Nanobody substitutions against the enamine deaminase RidA

The target is the enamine deaminase RidA from Actinomycetes: MTLQKTFDNPAAVPPPAGSFSHVVRLGLGGDDALLFVSGQVALDADGRVVGPADMRAQARHVMESLAAILAAHGGTLADVVNIRSFVTDMGLLAEYAEVRRGYFSGPPPSSTTVEVSRLFRDSALLEVEITAAVTGGQGA

The starting nanobody, numbered sequentially along its chain, is: EVQLVESGGGLVQPGRSLTLSCAASGFTVSINVMGWYRQAPGKQRELVAAIWKEYTGYADSVKGRFTISRDNAKNSIYLQMNSLRPEDTALYYCAATLYDTGRRYWGQGTQVTVSS

Here is the predicted structure of the unmutated complex.
């Protein structure tokens, strides 16, 4: 049995800025899979940061990008099992947390949030990486 | 009760087109993730196309040939399949993933057979 791997860059988000895939699908058998989604930064179609100095705007953009990538693979944010958040200023954490909380309605995923010196764009305040588990089964 | 009913499958010659329909009830297609999947004999079921809000996604094997669309008034989604090839032969399923819960529901499938 061969492990099924699919590497994809959904059109819903701008092409990767480097040598990576936005999402890798790892098949688990049947219709089940893990989705590994690369860290998303709030970039517009021209590669410019959305809402410089505005954590809420960047957080909304990032969460929307993550949702769109999952949707291209039949998933939703309810499928997220792990979330890693990288911020450049912990003083803005509450703003990010407020926006993020609005995107999750069920049990929250496992989580790491850390402050880093820089992200790959000078005005990027936030980068978010997720792993999601999608199933083919219908709930009872 | 969630239901998904596919239609529009059939036998077609290579290079022709076919449109699949999926009528949904028990939920609103416009706010949930909708998709088309297919399963060829002896193969795992694979995602063909998905739609949520204005966002769409396609398997590499169908990009440029297949188009997913949604009609909110009819609570339905469609798959326009152009330039069909023998390798597109499969049982095609409509699926819904409810945005808030992540629950997925499947239709019973409609057969597409592409044969010269």
């Amino acid at each position: 049995m061969t492990l099924q791997k699919t590497f994809d860059n959904p059109a819903a988000v701008p092409p990767p800025a480097g040598s990576f895939s936005h999402v890798v699908r790892l098949g688990l058998g049947g219709d089940d899979a893990l989705l590994f989604v690369s860290g998303q930064v709030a970039l517009d179609a021209d590669g410019r940061v959305v809402g410089p100095a505005d954590m809420r705007a960047q957080a909304r953009h990032v969460m929307e990008s993550l949702a769109a990538i999952l949707a291209a693979h039949g998933g939703t944010l309810a499928d997220v099992v792990n979330i890693r958040s990288f911020v450049t200023d912990m003083g803005l954490l509450a703003e990010y947390a407020e926006v993020r909380r609005g995107y999750f309605s069920g049990p929250p995923p496992s989580s790491t949030t850390v402050e880093v010196s820089r992200l790959f764009r000078d005005s990027a305040l936030l980068e978010v990486e997720i792993t999601a588990a999608v199933t083919g089964g219908q709930g009872a | 009760e969630v239901q998904l009913v596919e239609s529009g499958g059939g036998l077609v010659q290579p290079g022709r087109s076919l449109t699949l329909s999926c009528a949904a009830s028990g939920f609103t297609v416009s706010i949930n993730v909708m998709g088309w999947y297919r399963q060829a004999p002896g193969k795992q079921r694979e995602l063909v196309a998905a739609i949520w809000k204005e966002y769409t996604g396609y398997a590499d094997s169908v990009k440029g040939r297949f188009t997913i669309s949604r009609d909110n008034a009819k609570n339905s989604i469609y798959l326009q399949m152009n330039s069909l090839r023998p390798e597109d032969t499969a049982l095609y399923y409509c699926a819904a993933t409810l945005y808030d819960t992540g629950r997925r529901y499947w239709g019973q499938g409609t057969q597409v057979t592409v044969s010269s």

All structures and binding outcomes here are computational predictions, not measurements.

How is binding expected to fare after T97->F, which replaces a binder CDR3 threonine hydrogen-bonded to the backbone of target G74? It is likely much impaired, and the starting design remains the parent sequence. No reliable complex emerges. Phenylalanine lacks the bonding hydroxyl and is probably too bulky here.

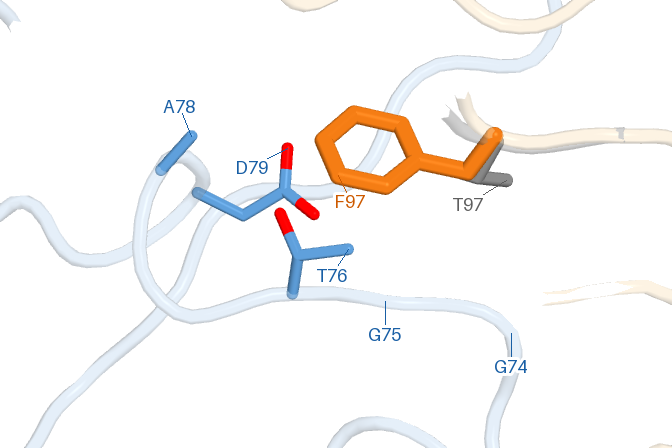
T97->F is overlaid on the parent pose, with the old side chain gray, the new one orange and target residues, including G74 and T76, blue. Each close-up shows one of several predicted models, with close polar atoms joined by dashes; the text follows the consensus of the predictions, so the two can differ.

Is predicted binding lower or higher after M34->L and G57->N, where binder M34 has no stable target contact and G57, in CDR2, grazes target A72? Higher, and both substitutions are kept. L34 also lacks stable contact, but N57 rests against A72, and binder D60 no longer lies near the like-charged target D8. Added packing and reduced repulsion may help, though neither substitution is tested alone.

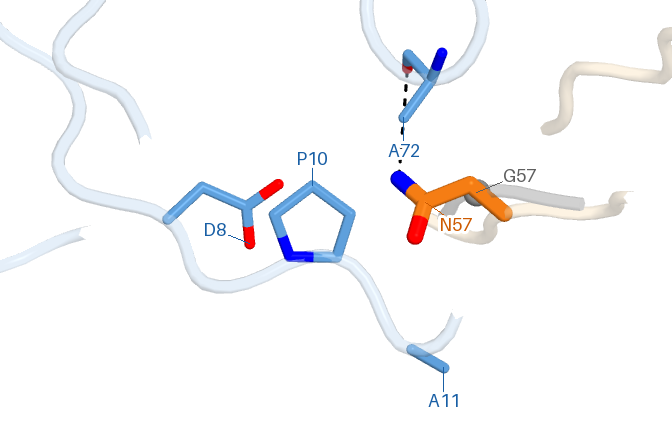
G57->N is shown with target D8, P10, A11 and A72.

Which way does modelled binding move with D100->L and Y105->S in CDR3, where D100 now brushes target A78 and S105, and Y105 lies against target Q138? Sharply downward, so the parent sequence stays. The binder cannot be placed confidently. Losing either the polar aspartate or the aromatic ring could be responsible.

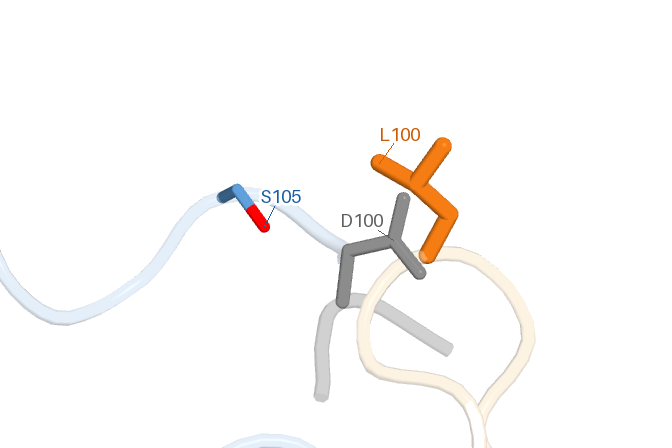
D100->L is overlaid on the parent pose beside target S105.

Do R103->K and Y105->F bring gain, loss or no change, given that binder R103 grazes target Q138 and Y105 packs against it? A predicted gain, and both join the parent sequence. K103 has no lasting contact and F105 only brushes Q138, so the contacts do not explain the improvement.

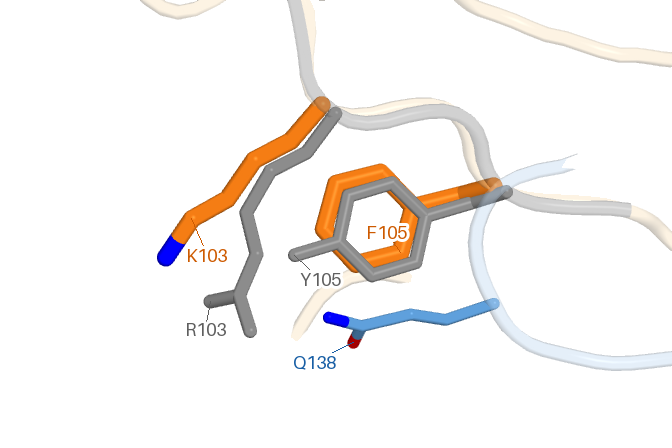
Y105->F and R103->K are shown with target Q138.

What happens to the bound state with W52->Y and Y99->S, when binder W52 covers target helix residues A67, A68 and A71, and Y99 meets target T76 through packing and a backbone hydrogen bond? It is predicted to be destabilised, and neither is kept. Y52 retains the alanine contacts, but S99 only skims target T76 and A78, and binder A50 loses its packing with target A72. Reduced packing may be the cost, though either substitution could contribute.

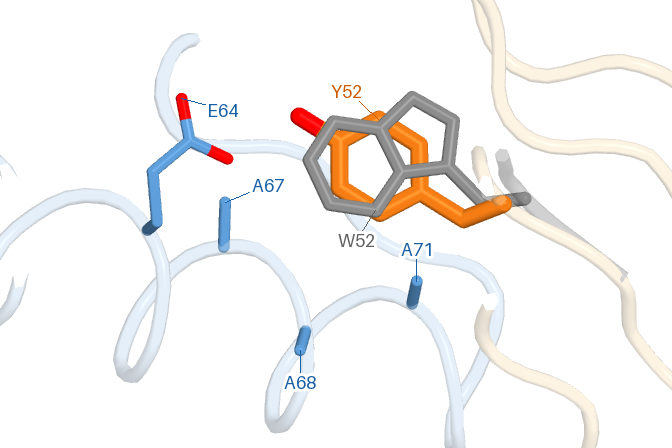
W52->Y is shown with target E64, A67, A68 and A71.

What is expected of T97->S, where the binder threonine bonds to the backbone of target G74 and now rests against target T76? Binding is likely improved, and S97 is carried forward. Serine keeps the G74 bond without the T76 packing. Binder Y55 gains packing with target E64, while binder Y99 loses its backbone bond to T76. A smaller hydroxyl-bearing side chain may let the surfaces settle together more easily.

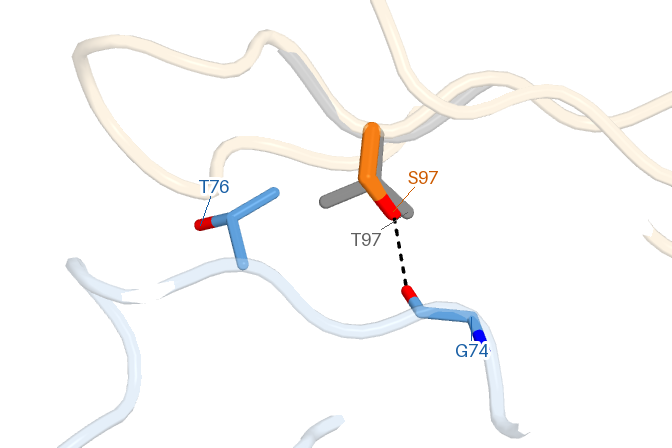
T97->S is shown with target G74 and T76.

Is computed binding lower or higher after V33->N and N57->Y, where V33 in CDR1 sits against target A71, G74 and T76, and binder N57 against target P10 and A72? Much lower, and both are dropped. No dependable pose is found. A polar amide may suit the valine's snug site poorly, or tyrosine may crowd the interface.

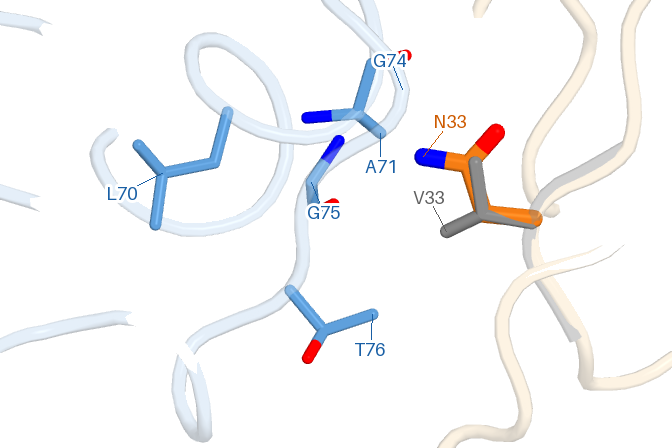
V33->N is overlaid on the parent pose near target A71, G74 and T76.

In which direction do W52->F and T101->S take predicted binding, with binder W52 spanning target E64, A67, A68 and A71, and T101 grazing target A78? Downward, so the parent sequence stands. S101 still grazes A78, but F52 packs against only A67 and A71. Binder Y55 loses its hold on E64, and binder R104 its hydrogen bond to target G74. The smaller ring plausibly covers the helix less well, although this step does not isolate it.

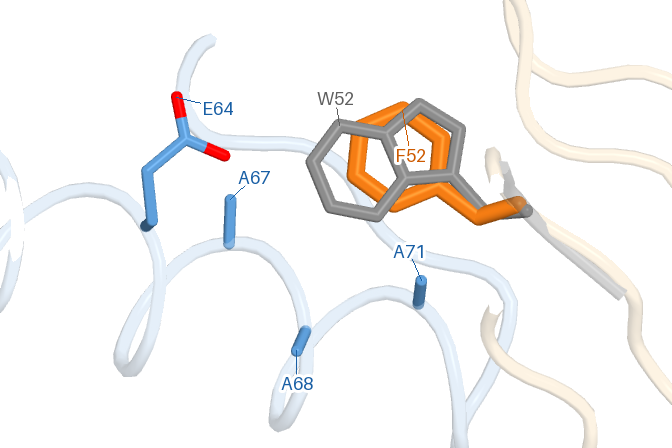
W52->F is shown with target E64, A67, A68 and A71.

Gain, loss or no change from L98->P and D100->N, where binder L98 brushes target T76 and the backbone of D100 bonds to target S105? A large predicted loss, and neither is retained. The complex becomes uncertain. Proline may distort CDR3, or the aspartate's charge may matter.

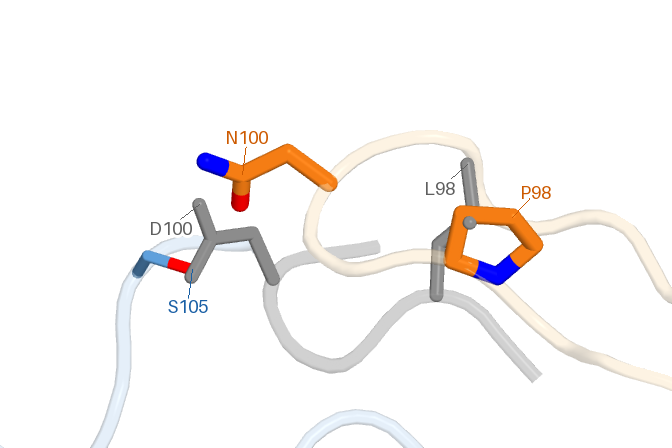
D100->N and L98->P are overlaid on the parent pose with target S105.

How do V33->I and Y99->G affect the bound state, given that binder V33 nestles against target A71, G74 and T76, and Y99 also leans on T76? It is strongly destabilised in the prediction, so the parent sequence is unchanged. No convincing arrangement appears. Isoleucine may overfill the valine's site, while glycine removes a ring and may loosen CDR3.

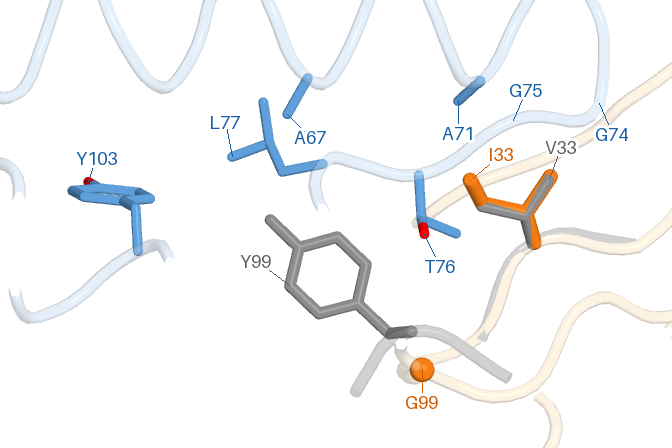
V33->I and Y99->G are overlaid on the parent pose near target A71, G74 and T76.

How is R104->K expected to compare, when the binder arginine bonds to the backbone of target G74 and lies against target G136? Binding is likely comparable, and arginine stays. Lysine makes both contacts, and binder Y99 regains its backbone bond to target T76. Either long, positively charged hydrogen-bond donor seems to serve.

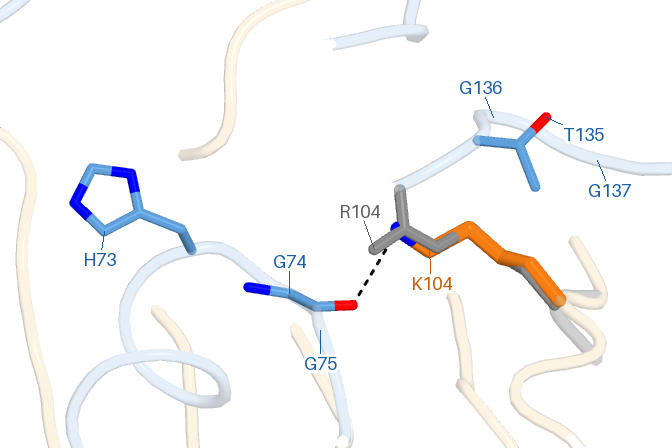
R104->K is shown with target H73, G74 and G136.

Is modelled binding lower or higher after T56->I, at a CDR2 position without lasting target contact? Essentially the same, and the substitution is not kept. I56 brushes target A12, and binder N57 gains a hydrogen bond to the backbone of target A11, while binder R104 loses its bond to target G74. These changes may offset one another.

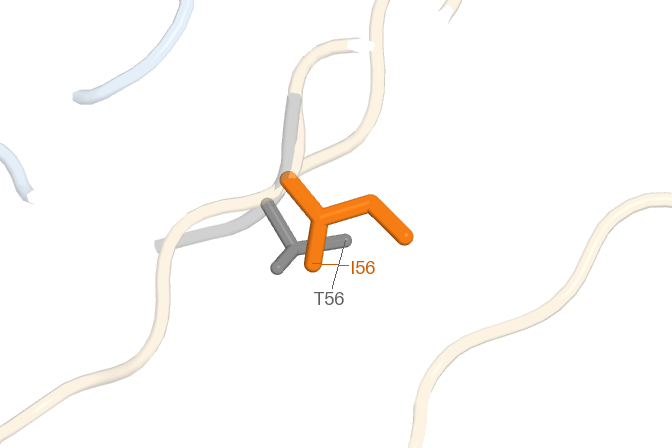
T56->I is shown with no target residue close enough to draw.

Which way does predicted binding go with R104->K and F105->V, where binder R104 engages target G74 and G136, and F105 skims target Q138? Downward, and both are set aside. K104 preserves its contacts, while V105 has no steady partner. Since R104->K alone is neutral, valine is the likely cause, perhaps because the ring helps support CDR3.

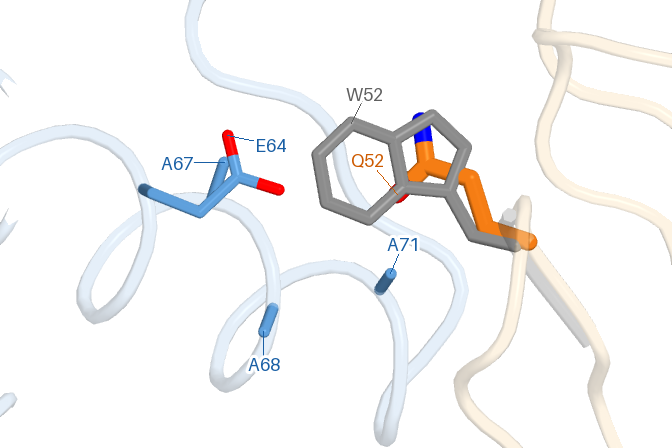
W52->Q is overlaid on the parent pose with target E64, A67, A68 and A71.

Gain, loss or no change from W52->Q, tried just before the preceding pair, where the binder tryptophan covers target E64, A67, A68 and A71? A large predicted loss, and W52 stays. No trustworthy pose results. Flexible, polar glutamine probably cannot replace a broad ring over the alanine methyl groups.

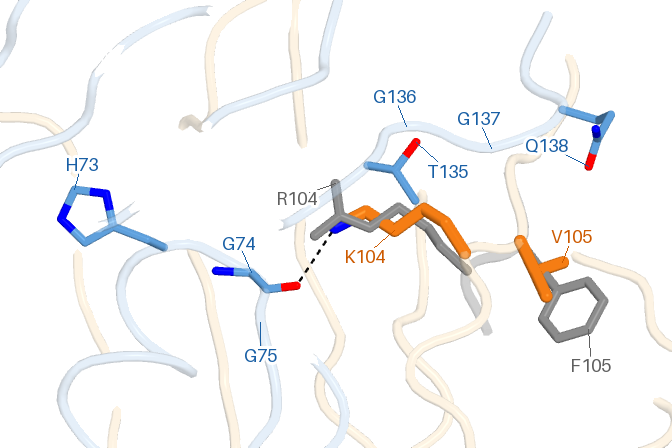
R104->K and F105->V are shown with target G74, G136 and Q138.

What do S97->T and L98->E do to the bound state, where binder S97 bonds to the backbone of target G74 and L98 grazes target T76? It is predicted to be essentially unaltered, and neither is adopted. T97 keeps the bond and packs against T76, E98 still grazes T76, and binder Y99 recovers its backbone bond there. Given serine's earlier advantage, glutamate may compensate for the return to threonine.

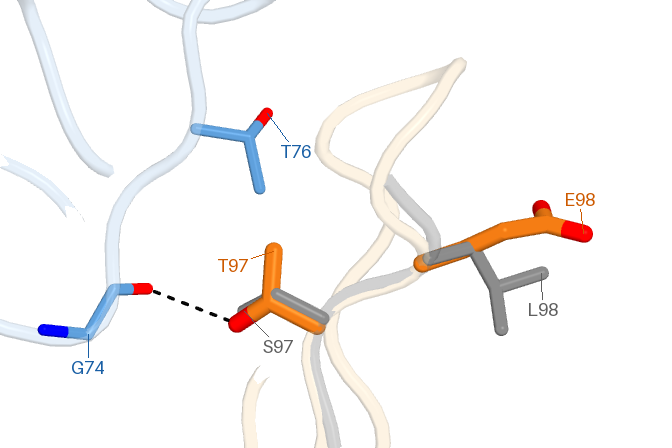
S97->T and L98->E are shown with target G74 and T76.

What is expected from N57->S and G102->R, with binder N57 resting on target P10 and A72, and G102 lightly touching target T76, A78 and D79? Binding is likely much impaired, and the parent sequence stays. The binder shifts, leaving S57 without steady contact and R102 just reaching target T135. Binder Y99 gains contacts with target L77 and Y103, but binder A50 and Y55 lose packing and D100 loses its bond to target S105. Lost packing at position 57 or added bulk at 102 could drive the shift.

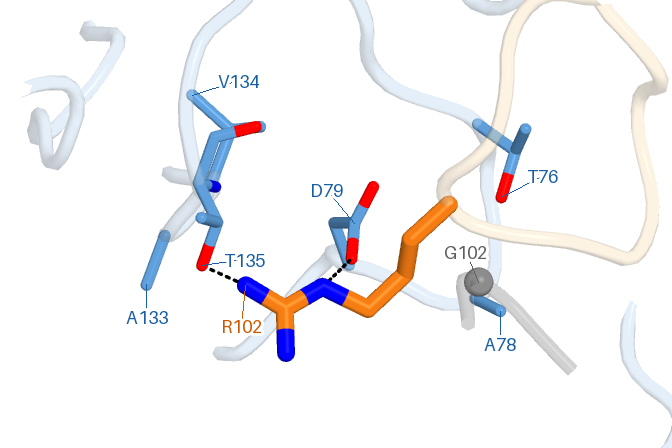
G102->R is shown with target T76, A78, D79 and T135.

The best design carries M34->L, G57->N, T97->S, R103->K and Y105->F, and is predicted to bind far better than the start, with a confidently modelled interface: EVQLVESGGGLVQPGRSLTLSCAASGFTVSINVLGWYRQAPGKQRELVAAIWKEYTNYADSVKGRFTISRDNAKNSIYLQMNSLRPEDTALYYCAASLYDTGKRFWGQGTQVTVSS

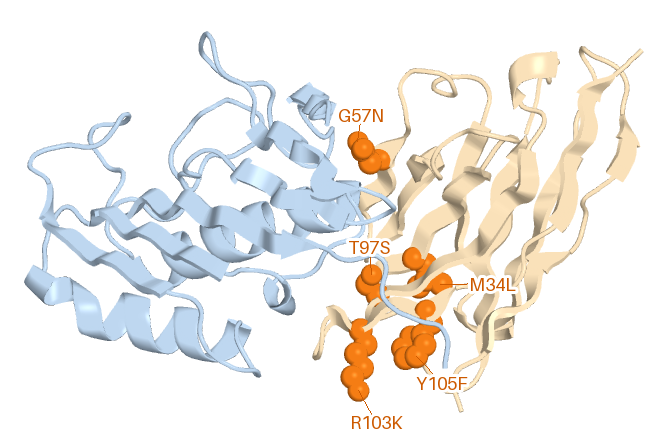
The final complex shows the target in pale blue, the binder in pale orange and the side chains that differ from the start as orange spheres.

What does this target want from a binder? The predictions favor tryptophan at binder position 52 over the target's alanine-rich helix, with compact V33, A50 and N57 packing nearby, and K53 and Y55 engaging target E64. In CDR3 they favor a small hydroxyl at 97 and arginine or lysine at 104, both bonding to the backbone of target G74, along with Y99 against target T76, D100 near target S105 and an aromatic ring at 105. In the framework, R45 pairs with target D31, L47 covers target H73, and W106 meets target D31 and G136.

They disfavor a bulky ring at binder position 97 and glutamine at 52. Less certainly, because the evidence comes from paired substitutions, they disfavor smaller rings at 52, proline at 98, arginine at 102, and replacing V33, N57, Y99 or D100.